The starting design was a 112-residue nanobody modelled against EthD, an ethyl tert-butyl ether degradation protein from Nectriaceae. It lay across a helical stretch of the target and reached onto a neighbouring loop and strand.

Target sequence: MPANTTILYPKLRDDAWFDLDYYVSKHMALVADKWAPFGLLNWQVLKFVADDGHEPEYSIGAFCTWESLEGAKEAISSPESKIIFQDIVNFSSIKPLHMMATIEGGASVGQ

Starting nanobody: EVQLVESGGGLVQAGGSLRLSCVASGIDIEDSVLAWYRQPPGNERDWVATIIPRNTIYADSVKGRFTVSRDNAKNTLYLQMNSLEPEDTATYYCWDIKNDIWGQGTLVTVSS

Numbering is sequential along each chain, with no antibody scheme. The binder's Y37, W47 and T50 hydrogen-bonded to target S77, while its V33, I97 and K98 gathered around target F85. CDR2 met the strand carrying target H98 and M100, and binder aspartates paired with target K82 and K95. These structures, like every gain or loss described here, are computational estimates rather than measurements.

## Trial 1: V33W and R54F

The binder with V33W and R54F was predicted to bind far less avidly than the starting design. In CDR1, V33 had rested on target F85, and in CDR2, R54 had leaned on target L97. The variant could not be placed reliably. Tryptophan may have been too bulky beside F85, but the two swaps were not separated.

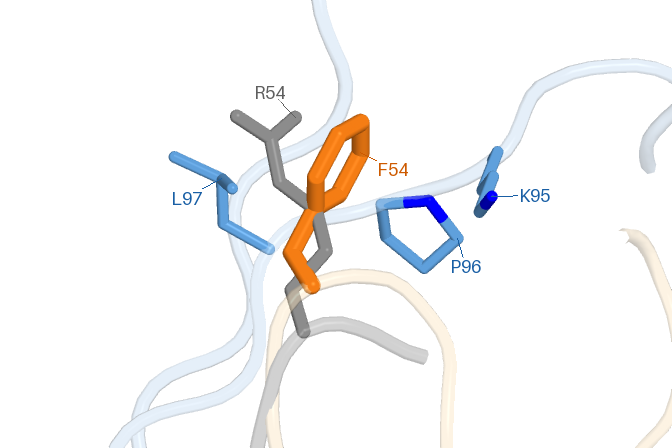
R54F near target K95, P96 and L97, with the old side chain in gray, the new one in orange and target residues in blue. Only one of the repeated predictions is pictured each time, with dashes for its possible hydrogen bonds; a bond that most other predictions lack is treated as absent in the text.

## Trial 2: K98Y

With K98Y, the modelled interaction was strongly disfavoured relative to the start, still the current lead. This CDR3 lysine had lain against target F85 and Q86, its backbone hydrogen-bonded to Q86. No dependable complex emerged with tyrosine. A slim, flexible chain may fit there in a way that a rigid ring cannot.

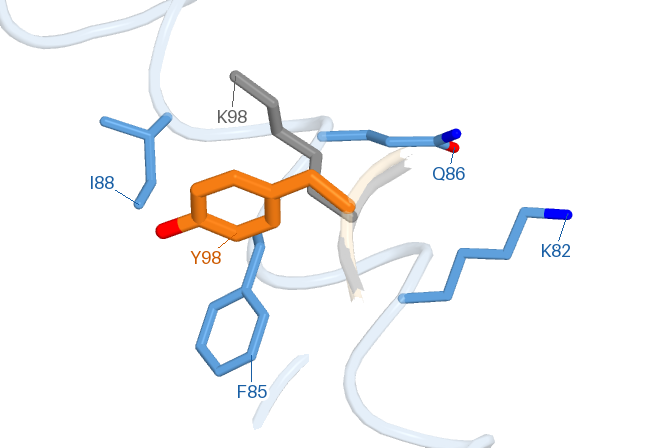
K98Y laid onto the earlier design's pose, beside target K82, F85, Q86 and I88.

## Trial 3: D100E

Here's what D100E did: it sharply lowered predicted affinity. D100, in CDR3, had packed against target K82 and formed a salt bridge with it, whereas the glutamate variant's placement was uncertain. Since the charge was unchanged, the likely trouble was reach, as an extra methylene can push a carboxylate out of position.

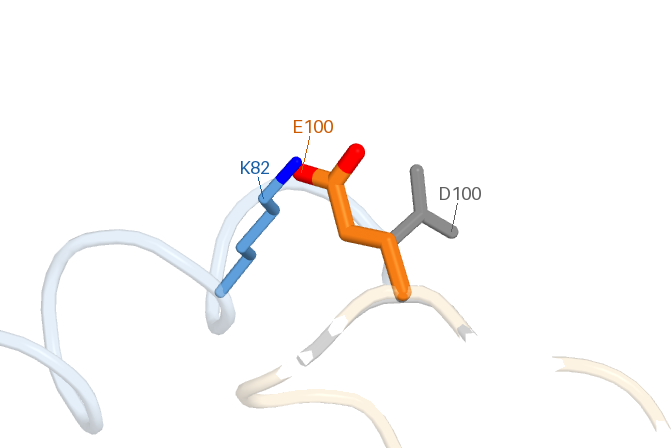
D100E overlaid on the earlier design's pose, with target K82.

## Trial 4: I52V and Y58D

For the I52V and Y58D variant, the computed strength of binding shrank. In CDR2, I52 had sat against target H98, but the shorter valine only grazed H98 and I76. The backbone of Y58 had hydrogen-bonded to target K73, which aspartate hardly touched. Binder K63 was no longer close to the like-charged K73, but any relief apparently fell short of offsetting the looser fit.

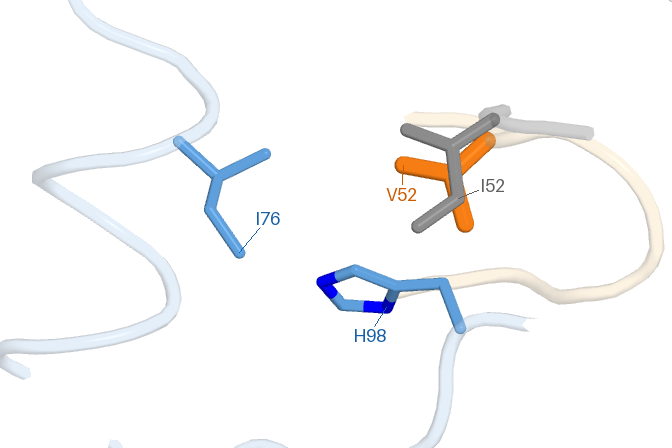
I52V with target I76 and H98.

## Trial 5: D31Y

Carrying D31Y, the binder was expected to hold the target much less tightly than the current lead. D31, in CDR1, had lain against target K95 in a salt bridge, and the tyrosine variant had no well-defined binding position. Losing negative charge near that lysine may have mattered, as may the added bulk.

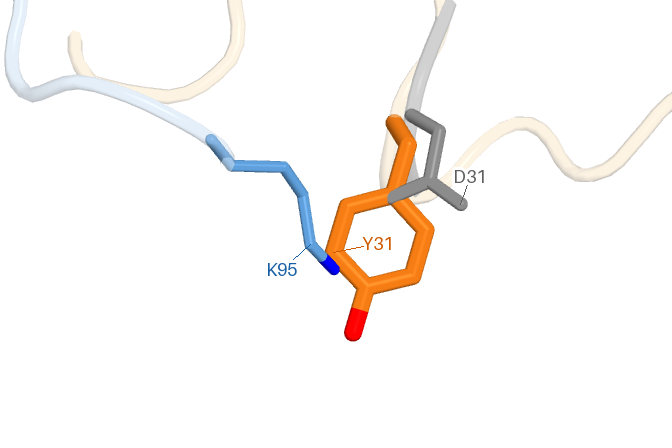
D31Y laid onto the earlier design's pose, next to target K95.

## Trial 6: N55P

Under N55P, binding was predicted to be heavily disfavoured. N55 had hydrogen-bonded to the backbone of target H98, and the variant gave no trustworthy arrangement to compare. Proline restricts the backbone and removes its amide hydrogen, so a distorted CDR2 turn may have cost more than the bond itself.

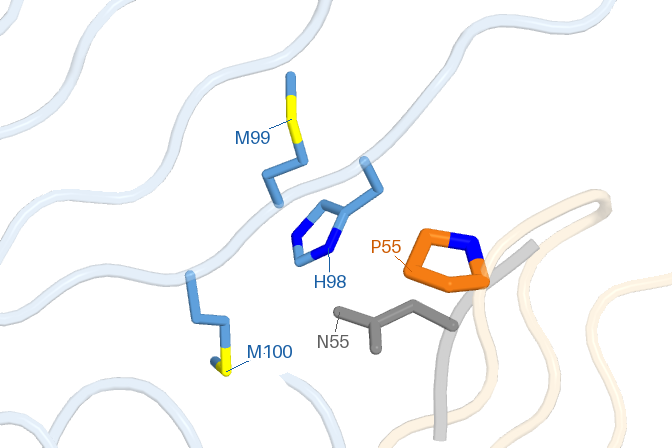
N55P alongside target H98, M99 and M100.

## Trial 7: I52H

The I52H swap cut modelled affinity steeply. Isoleucine had pressed against target H98, but with histidine the binder's position became doubtful. Together with the earlier valine variant, this suggests that the spot suits isoleucine's particular size and greasy, branched shape, which a flat polar ring imitates poorly.

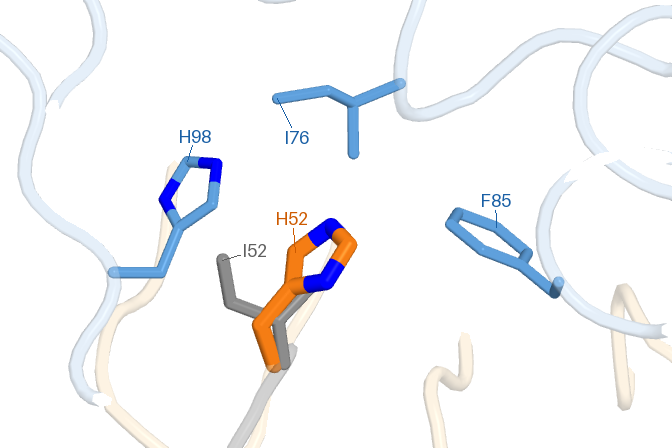
I52H superimposed on the earlier design's pose, among target I76, F85 and H98.

## Trial 8: V33L

For V33L, predicted binding strength fell a long way. Valine had nestled against target F85, and no convincing complex was found with leucine. Both are hydrophobic, which points to shape as the problem: leucine is longer and branches farther from the backbone, so it may have crowded the ring.

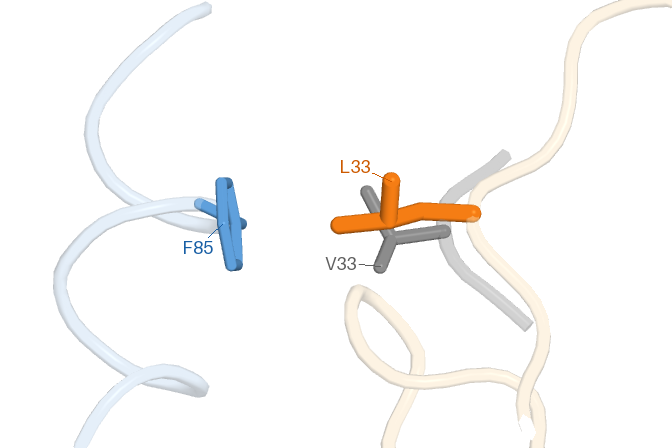
V33L beside target F85.

## Trial 9: N55Q and I57D

With N55Q and I57D, the nanobody was predicted to bind far more weakly than the current lead. N55 had bonded to the backbone of target H98, and I57 had tucked against target K73, I76 and M100. The new contacts could not be established. Putting a charge against that largely nonpolar surface was plausibly costly, though the longer glutamine may share the blame.

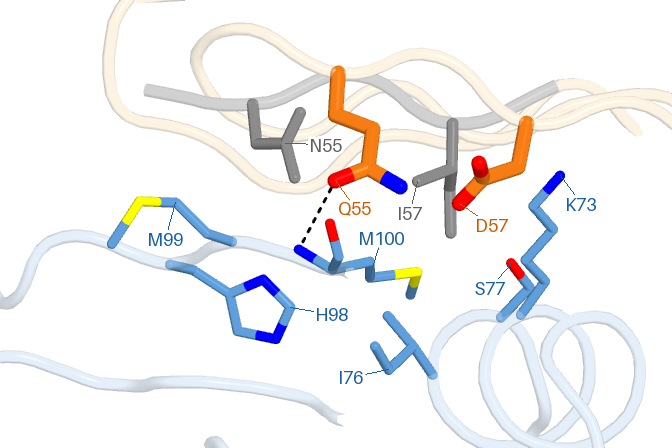
I57D and N55Q with target K73, I76, S77, H98, M99 and M100.

## Trial 10: P53D

With P53D, the computed interaction was favoured. This CDR2 proline had made no steady contact, while aspartate lightly brushed target K95, P96 and H98. Nearby, binder I52 gained packing against target F85, and binder R54 left target L97. Removing proline may have let the loop settle differently, and an acid probably suited the neighbourhood of K95. This variant became the current lead.

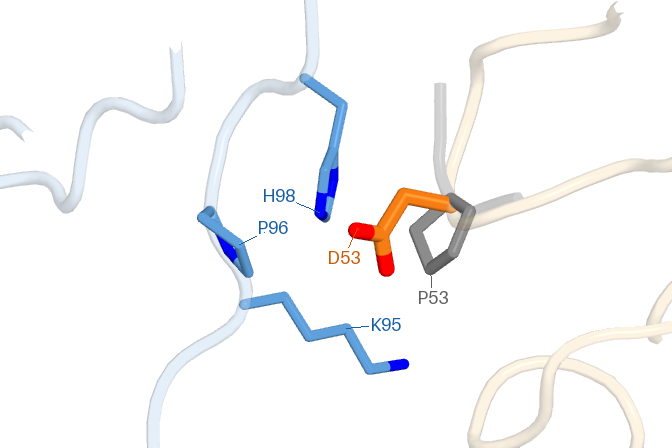
P53D near target K95, P96 and H98.

## Trial 11: I52L and I97Y

Adding I52L and I97Y to the new lead greatly lowered predicted affinity. I52 had touched target F85 and H98, while I97, in CDR3, had fitted against target S77, S81 and F85. The variant lacked a reliable binding geometry. Both swaps reshaped side chains beside F85, and either could have spoiled the fit.

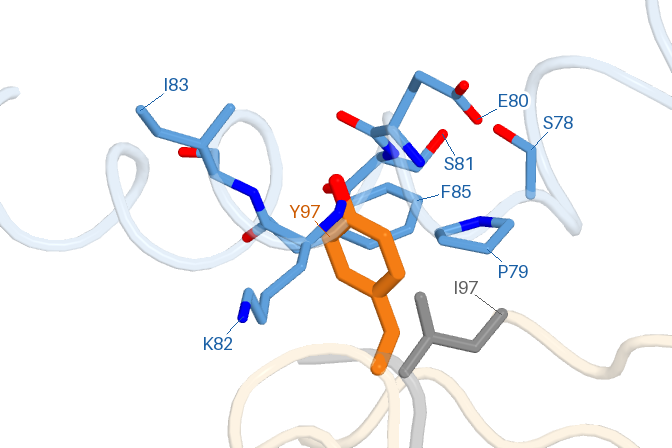
I97Y laid onto the earlier design's pose, with target residues including S78, S81, K82 and F85.

## Trial 12: Y58L and I97L

For Y58L with I97L, modelled binding strength dropped sharply. The current lead had a backbone hydrogen bond from Y58 to target K73, with I97 seated on target S77, S81 and F85. Where the leucines would sit was unclear. Isoleucine's branching may matter at position 97, but this pair could not prove it.

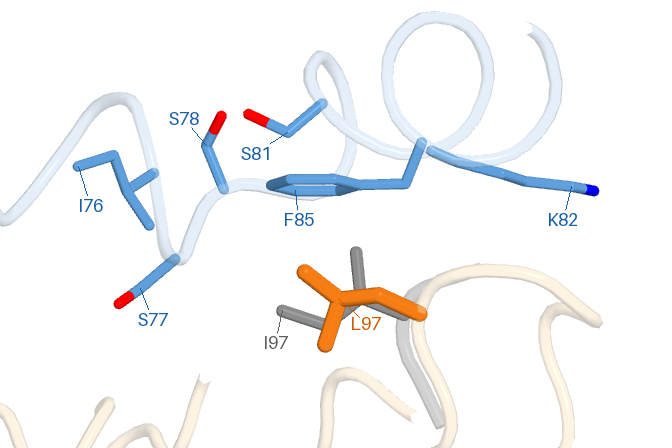
I97L among target I76, S77, S78, S81, K82 and F85.

## Trial 13: I97L and D100E

The binder with I97L and D100E was expected to bind much less avidly than the current lead. These swaps altered both the side chain against target S77, S81 and F85 and the salt-bridge partner of target K82, and left the complex unresolved. D100E alone had already done badly in the starting design, so this says little about leucine itself.

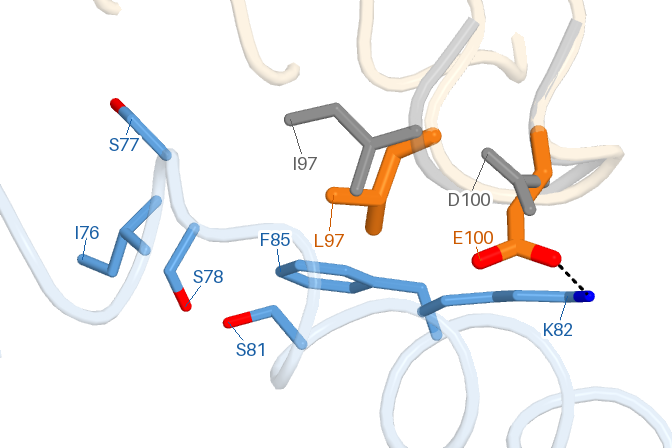
I97L and D100E with target residues including S77, S81, K82 and F85.

## Trial 14: V33A and Y58F

Under V33A and Y58F, the predicted interaction was strongly disfavoured. V33 had contacted target F85 and Y58 had bonded to target K73, but the variant's placement could not be trusted. Phenylalanine can in principle keep a bond made through the backbone, so suspicion falls more on alanine leaving a gap beside F85. Neither swap was tested alone.

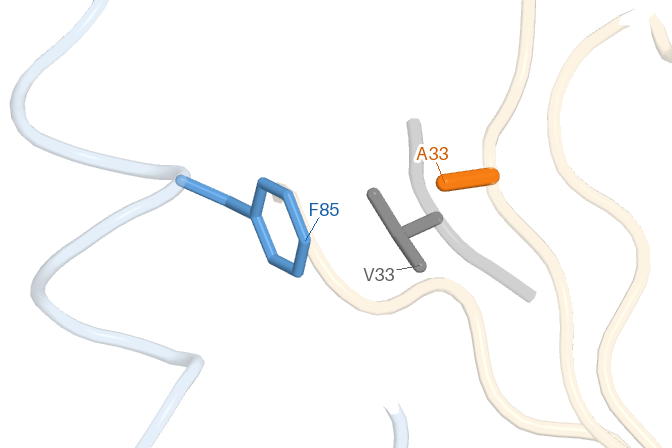
V33A next to target F85.

## Trial 15: E30Y and N55T

For the E30Y and N55T variant, computed binding strength grew. In CDR1, E30 had formed a salt bridge with target K95, whereas tyrosine lay against that lysine and hydrogen-bonded to it through its own backbone. Binder D53 picked up a salt bridge to K95, so the charge still had a partner.

N55 only skimmed target H98 and M100 in the current lead, while threonine packed against H98 and hydrogen-bonded to its backbone. Closer packing at either site could explain the gain, and both swaps were carried forward.

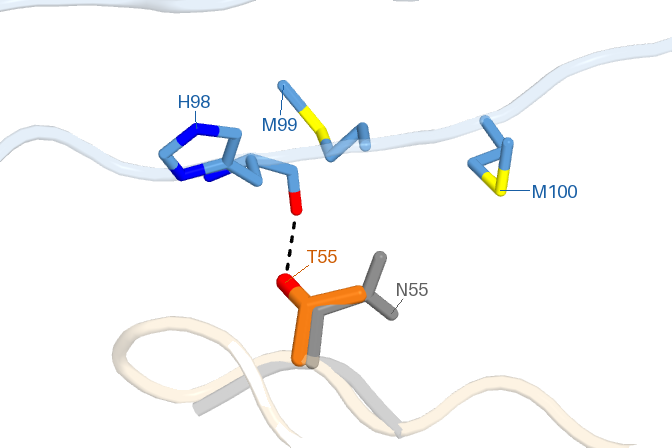
N55T beside target H98, M99 and M100.

## Trial 16: R54E and T55L

Here's what R54E and T55L did together: they raised predicted affinity. Leucine gave up threonine's hydrogen bond but packed against target M100 as well as H98, and binder D53 gained packing on H98. Broader nonpolar contact may have outweighed the lost bond. Neither arginine nor glutamate at position 54 touched the target consistently, so contacts do not explain any contribution from that swap. Both joined the current lead.

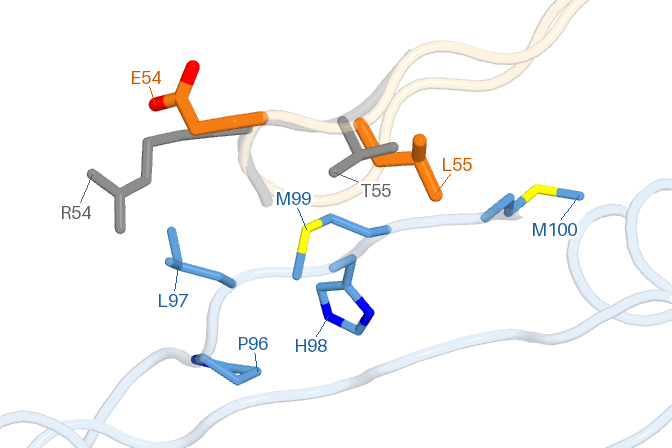
T55L and R54E along target P96, L97, H98, M99 and M100.

## Trial 17: T50Q

With T50Q, the modelled strength of binding fell far below the current lead's. T50, in CDR2, had hydrogen-bonded to target S77, and the glutamine variant had no credible docked position. Glutamine can also make hydrogen bonds, but it was perhaps too long for a site shared with binder Y37 and W47.

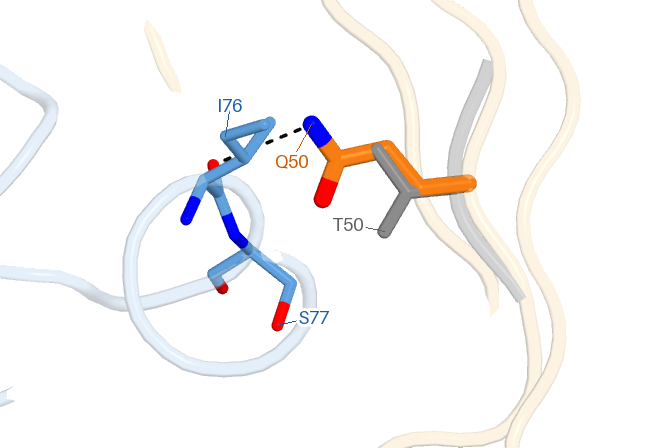
T50Q with target I76 and S77.

## The best design and what EthD wants

The variant from trial 16 ranked highest, with predicted binding far better than the start. It carried E30Y, P53D, R54E and N55L, the last by way of threonine.

Final nanobody: EVQLVESGGGLVQAGGSLRLSCVASGIDIYDSVLAWYRQPPGNERDWVATIIDELTIYADSVKGRFTVSRDNAKNTLYLQMNSLEPEDTATYYCWDIKNDIWGQGTLVTVSS

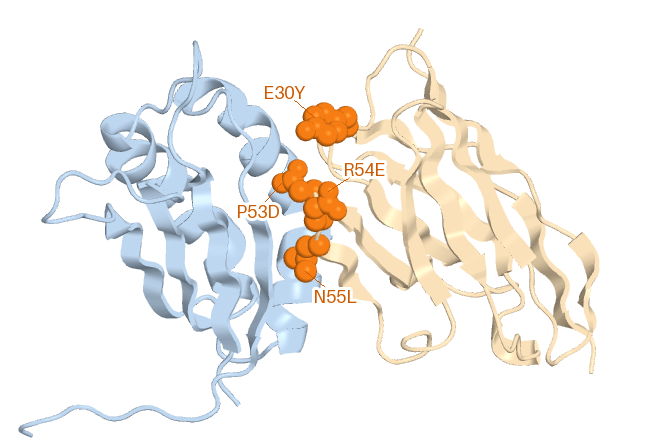
The whole final complex, with the target in pale blue, the binder in pale orange and side chains that differ from the start as orange spheres.

Over the target's helical stretch, the predictions favor keeping a close fit. Target F85 was surrounded by the binder's beta-branched V33, I52 and I97 and the flexible K98. Target S77 had hydrogen bonds with the short, polar T50 and with Y37 and W47, while binder W95 covered target S78 and P79, though those aromatic residues were never varied. Opposite target K82, aspartate was preferred to glutamate at binder position 100.

Along the loop and strand there was more room for change. Here the predictions favor a binder with aspartate at 53 facing target K95 and H98, tyrosine at 30 against K95, and leucine at 55 across H98 and M100. Of these, only P53D was tested alone.

The predictions argue against resizing or reshaping the binder's side chains around F85, lengthening T50 or D100, and placing tyrosine at 31 or proline at 55. Less certainly, since the evidence came from paired swaps, they favor keeping a hydrophobic I57 against target K73 and I76 and leaving Y58 alone. Even swaps as mild as V33L and D100E carried large predicted costs, suggesting that this surface needs side chains matched in shape and length as well as chemistry.